User: The target is a bacterial DUF86 domain-containing protein: MCVPSSDPIQRFQDILENIARIERYTDGFDLPAFMGDHRTYDAVERCLERISEASKKLGTVAETLCPDIPWPKIRALGNFLRHE

The starting minibinder is: MSLIESVVEAAENSSSDREKKIAFAGASFIEEVDELEEIEEELEELLDDDDDDDDELEELLRKRPEKLGFIGVLLIAGAPVLKEILEELKKEE

Predicted complex (target, then binder):
Amino acid sequence: MCVPSSDPIQRFQDILENIARIERYTDGFDLPAFMGDHRTYDAVERCLERISEASKKLGTVAETLCPDIPWPKIRALGNFLRHE
Amino acid sequence: MSLIESVVEAAENSSSDREKKIAFAGASFIEEVDELEEIEEELEELLDDDDDDDDELEELLRKRPEKLGFIGVLLIAGAPVLKEILEELKKEE
Repeated sequence: MCVPSSDPIQRFQDILENIARIERYTDGFDLPAFMGDHRTYDAVERCLERISEASKKLGTVAETLCPDIPWPKIRALGNFLRHE
Repeated sequence: MSLIESVVEAAENSSSDREKKIAFAGASFIEEVDELEEIEEELEELLDDDDDDDDELEELLRKRPEKLGFIGVLLIAGAPVLKEILEELKKEE
């Protein structure tokens, strides 16, 4: 099935893949070490932007499927992270 | 103490119920995103016109990666719910 840009399965896969990347990046770090590693937290920031973008493409389907997740805040991440 | 241990400890203090842990993580996520947005706005203002606030700039730059980390860990805590939804979507296809 070919569904342009709004395929819910693909959007959830994108979100989960980037969450898994964040988990790998933070594995083995305590808080002080993470805060001092610019490459690592820059990589986490990129994952957050991708998660935010996938959440925007998912649209209101996200709230229907997972109403307990604060989707508006997830979507808002991409609005201010890219300005820096 | 790891970032994950910090989030798990806070959730356990509020309840051991899985639904209550998810609600706590969601509320914490909202708070952390709001704080990160405030940090970004304050950094923008300081970088525009004011060189007298070097201590404030340093504090904001230190806090920013902390918030990125907490937001990431809170998303990790929510991932099992998202995985369940993905598996259900695959069955309906």

How does it sit?

Reply: The binder's third helix lays Leu82, Ile85, Leu86 and Leu89 around target Phe12, and Leu75, Ile76 and Ala79 against target Ile19. Its second helix covers target Pro70, Lys73 and Phe80. Salt bridges join binder Asp34 to target Lys73 and binder Arg64 to target Glu45. However plausible, all structures and binding effects here are predictions, not measurements.

User: True or false: editing the binder with E40Y and K90Y loosens binding.

Reply: True, predicted binding is far weaker. Binder Glu40 rested on target Phe80 near two acidic residues, while binder Lys90 grazed target Ile9 and Gln13. The mutant has no reliable placement, so neither tyrosine can be singled out.

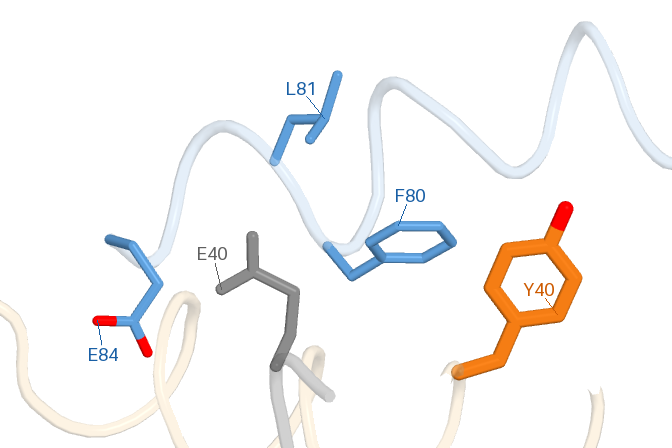
E40Y, overlaid on the parent's pose near target Phe80, Leu81 and Glu84, with the old side chain gray, the new orange and target residues blue. These views use one predicted model apiece and draw its polar contacts as dashes; some don't hold up in repeat predictions, and the text doesn't count them.

User: Suppose someone swaps in E37D and R64D. Is that an upgrade?

Reply: No, a large predicted downgrade, with no dependable pose. Binder Glu37 touched target Phe80, and binder Arg64 paired with target Glu45. Aspartate at 64 may turn that attraction into repulsion, though shortening residue 37 could also matter.

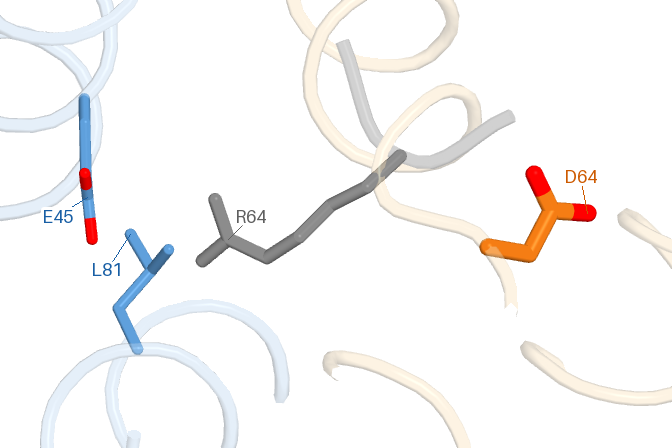
R64D beside target Glu45 and Leu81.

User: Does it bind better with A10E, E19K and L47E?

Reply: No, it is predicted to bind about the same, so the parent stays. None of these positions had a steady target contact, and the new Glu47 only brushes target Arg82.

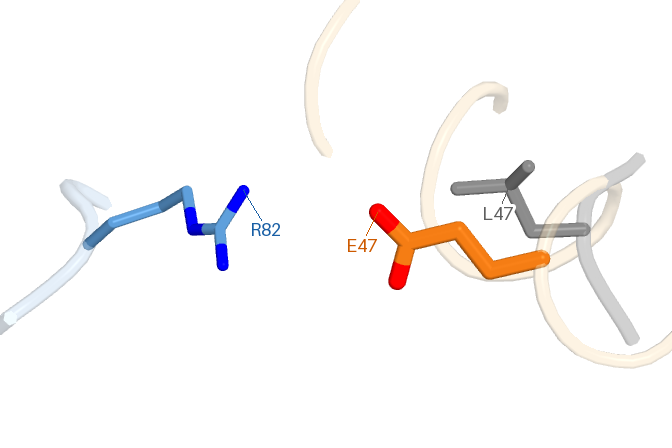
L47E near target Arg82.

User: True or false: the F29M, A79L, L89S mutant binds less tightly than the parent.

Reply: True, far less tightly in the prediction, and its placement is uncertain. Binder Phe29 covered target Pro70, Lys73 and Ile74; binder Ala79 met target Ile19; binder Leu89 lay among target Pro8, Ile9, Phe12 and Leu65. Lost nonpolar packing and crowding at 79 are both possible causes.

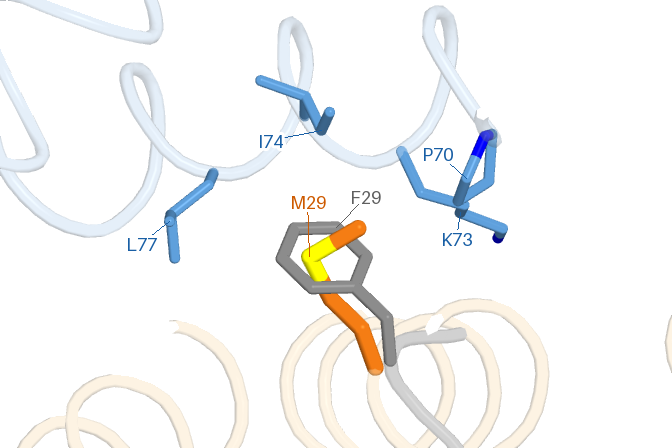
F29M with target Pro70, Lys73, Ile74 and Leu77.

User: Would swapping in E66W and A79W be an upgrade?

Reply: No, a steep computed downgrade, without a trustworthy pose. Binder Glu66 lay against target Leu31 and Met35, and binder Ala79 against target Ile19. Either site may lack room for tryptophan.

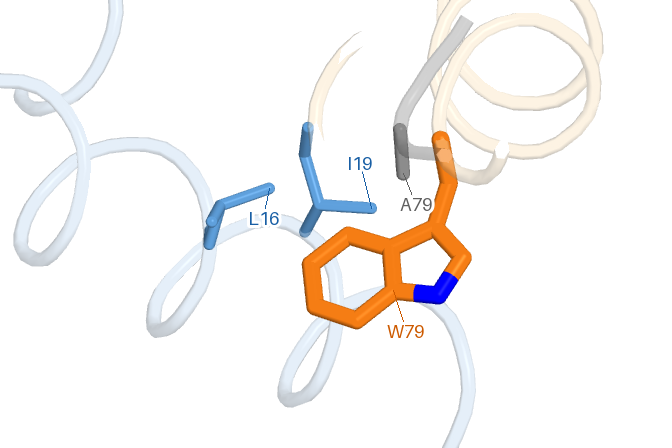
A79W beside target Leu16 and Ile19.

User: Is binding better with L36R and L86M?

Reply: No, it is predicted to be much worse, and no clear arrangement emerges. Binder Leu36 touched target Phe80, while binder Leu86 nestled among target Ile9, Phe12, Gln13 and Leu16. Added charge at 36 or a more flexible chain at 86 could spoil that fit.

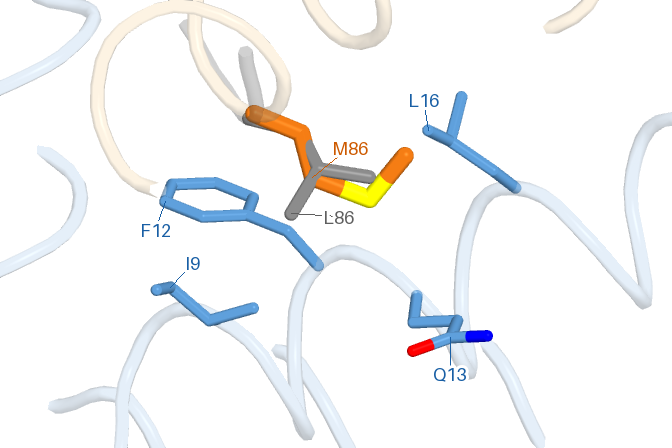
L86M among target Ile9, Phe12, Gln13 and Leu16.

User: True or false: K20G, E37Q and I85A together weaken binding.

Reply: False; modelled binding tightens, and this mutant becomes the parent. Binder position 20 stays off the interface, and Gln37 keeps the contact with target Phe80. Binder Ala85 retains target Phe12 but gives up target Leu65 and Cys66. Elsewhere, binder Leu3 gains a backbone hydrogen bond with target Phe29, and binder Val73 and Leu75 reach target Thr26 and Ile51, respectively. The smaller Ala85 may let the binder resettle, but no edit is isolated.

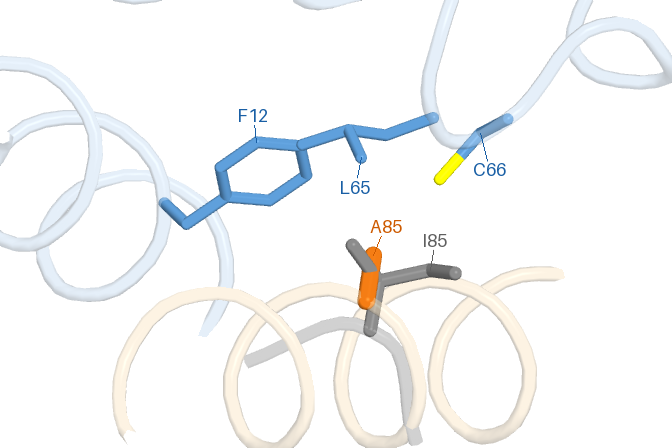
I85A with target Phe12, Leu65 and Cys66.

User: Suppose D34A and L82G go in next. An upgrade?

Reply: No, a large predicted downgrade. Binder Ala34 loses the salt bridge to target Lys73. Binder Leu82 sat against target Phe12, Leu16 and Trp71, a patch that glycine only skims. Glycine may also destabilize the helix.

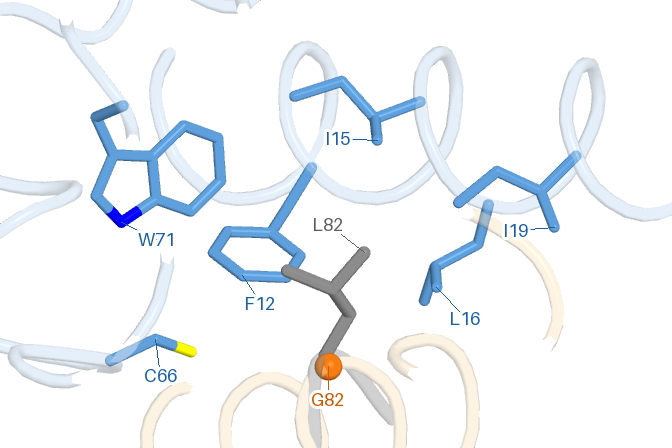
L82G facing target Phe12, Leu16 and Trp71.

User: Does it bind better with M1H and Q37M?

Reply: No, far worse, by prediction. Binder residue 1 still only grazes the loop around target Asp30, and binder Met37 meets target Phe80 as glutamine did. However, binder Val33 loses target Leu77 and Phe80, which may contribute.

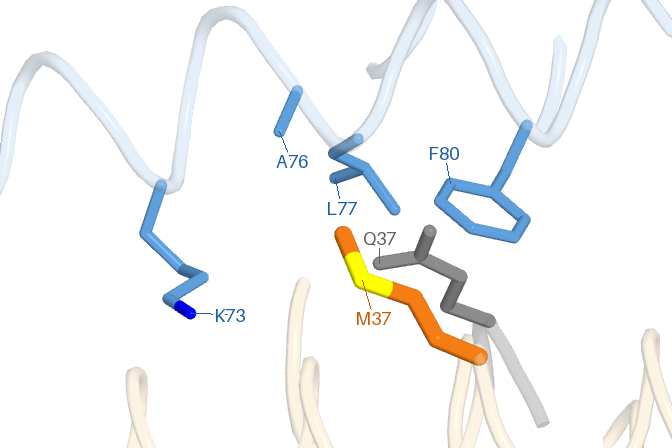
Q37M near target Lys73, Leu77 and Phe80.

User: True or false: the E66W, L75A mutant binds less tightly.

Reply: True, computed binding falls sharply, leaving no reliable pose. Binder Leu75 spanned target Ile19, Ile51 and Ile74, probably beyond alanine's reach. E66W, beside target Leu31 and Met35, accompanies a large loss again, so it is also suspect.

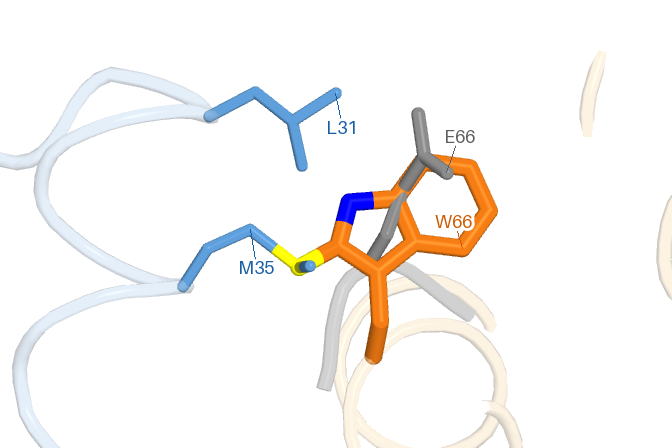
E66W beside target Leu31 and Met35.

User: Would L36M with L68R be an upgrade?

Reply: No, a major predicted downgrade, with the placement unresolved. Binder Leu36 touched target Phe80, and binder Leu68 touched target Glu45. Arginine might seem a good partner for that acid, but nearby target Tyr41 and Leu48 may make its charge hard to accommodate.

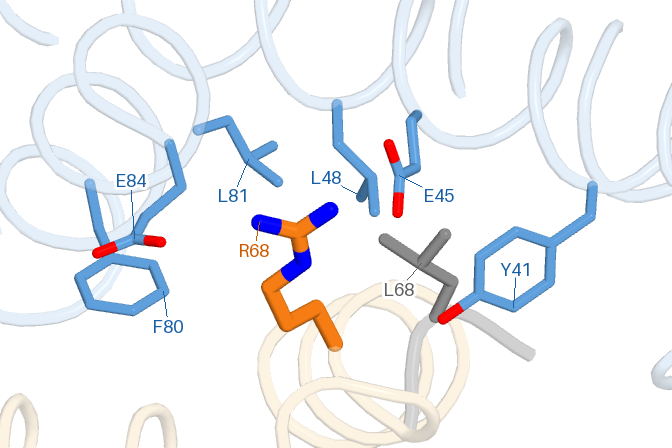
L68R among target Tyr41, Glu45 and Leu48.

User: Do I4V and G26S improve binding?

Reply: No, expected binding is about the same, and the parent stays. Binder residue 4 remains marginal near target Thr26. Binder Ser26 meets target Pro70 more fully than glycine did, without evident benefit.

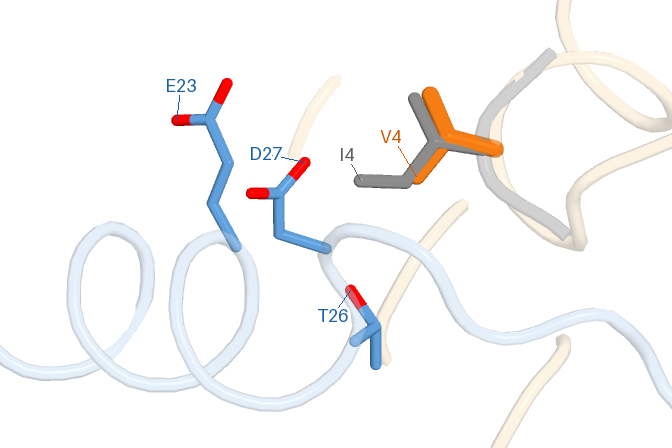
I4V near target Glu23, Thr26 and Asp27.

User: True or false: Q37M with L68I binds less tightly than the parent.

Reply: False; predicted binding is roughly equal, and neither edit is kept. Binder Ile68 retains target Glu45 and adds target Val44 and Leu48, while binder Met37 stays on target Phe80. Q37M may therefore not explain the earlier loss with M1H, unless Ile68 compensates here.

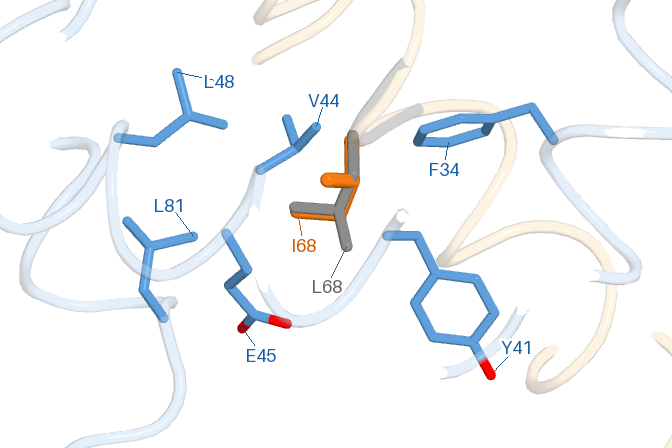
L68I with target Val44, Glu45 and Leu48.

User: Suppose someone swaps in M1W and E40F. An upgrade?

Reply: No, a large modelled downgrade, with no convincing pose. Binder Met1 only brushed target Asp30, while binder Glu40 lay on target Phe80. As with tyrosine, a ring at 40 may fit poorly, though Trp1 could share the blame.

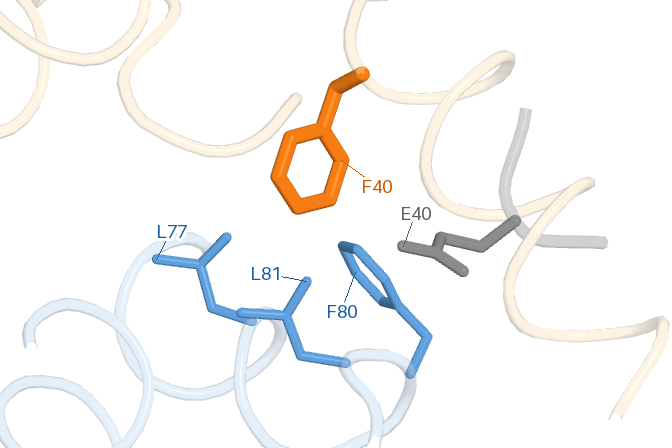
E40F, overlaid on the parent's pose, near target Leu77, Phe80 and Leu81.

User: Does it bind better with E32K and G78M?

Reply: Yes, predicted binding improves, making this the parent. Binder Gly78 scarcely reached target Ile69, whereas methionine lies against both target Ile69 and Pro70. Binder Ile76 and Ala79 also pick up target Ile22 and Ile19, respectively. Position 32 has no steady contact either way, so filling a nonpolar gap is the likelier explanation, though the charge reversal may contribute.

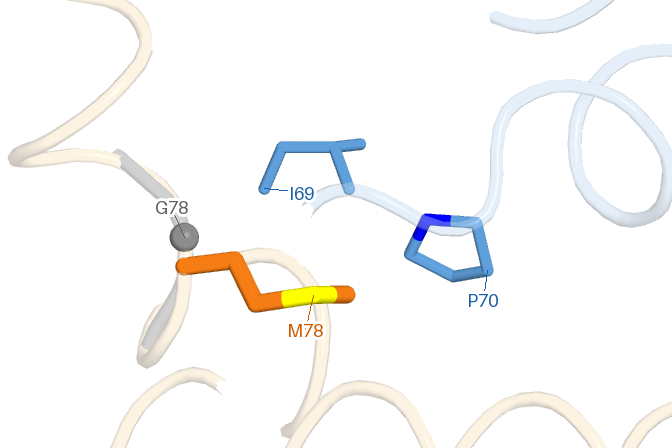
G78M beside target Ile69 and Pro70.

User: True or false: E40L with L47H weakens binding.

Reply: True, it is predicted to bind less tightly. Binder residue 40 touches target Phe80 before and after, and binder residue 47 stays off the interface. The contacts do not explain this loss.

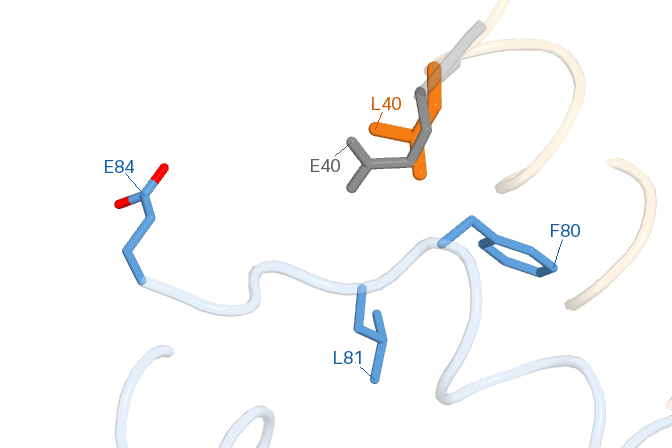
E40L near target Phe80, Leu81 and Glu84.

User: Would S2T and I76L be an upgrade?

Reply: Yes, a predicted upgrade, and both are kept. Binder Ser2 grazed target Phe29 and Asp30, while threonine settles on target Gly28 and Phe29. Binder Leu76 keeps target Ile19 and Glu23 but loses target Ile22. Threonine's extra methyl may improve the fit against the loop, although either edit could be responsible.

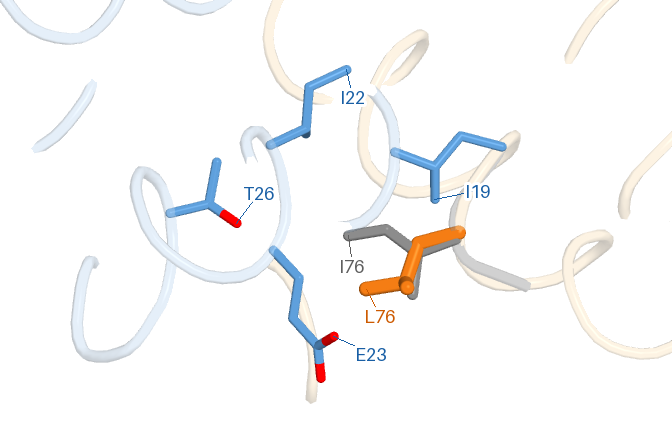
I76L with target Ile19, Ile22 and Glu23.

User: Which design comes out best overall?

Reply: The one carrying S2T, K20G, E32K, E37Q, I76L, G78M and I85A, which has a confidently modelled interface and is predicted to bind far better than the start: MTLIESVVEAAENSSSDREGKIAFAGASFIEKVDELQEIEEELEELLDDDDDDDDELEELLRKRPEKLGFIGVLLLAMAPVLKEALEELKKEE

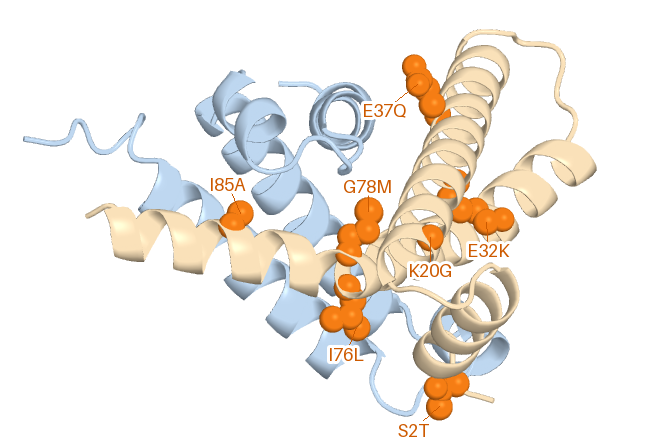
The final complex, with the target pale blue, the binder pale orange and side chains that differ from the start as orange spheres.

User: What does this target want from a binder?

Reply: The predictions favor a long nonpolar face on the binder's third helix: Leu82, Leu86 and Leu89 around target Phe12, Leu75 and Leu76 on target Ile19, and Met78 over target Ile69 and Pro70. The best design has small alanines at 79 and 85, and either leucine or isoleucine appears acceptable at 68.

They also favor keeping binder Phe29 on target Pro70, binder Val33, Leu36, Gln37 and Glu40 around target Phe80, and the salt bridges from binder Asp34 and Arg64 to target Lys73 and Glu45. Binder Thr2 and Leu3 hold the loop at target Phe29.

Because the edits come in groups, the cautions are inferences. In the binder, the predictions argue against trimming the leucines at 75, 82 or 89, placing large hydrophobic residues at 40, 66 or 79, putting arginine at 36 or 68, and breaking either salt bridge.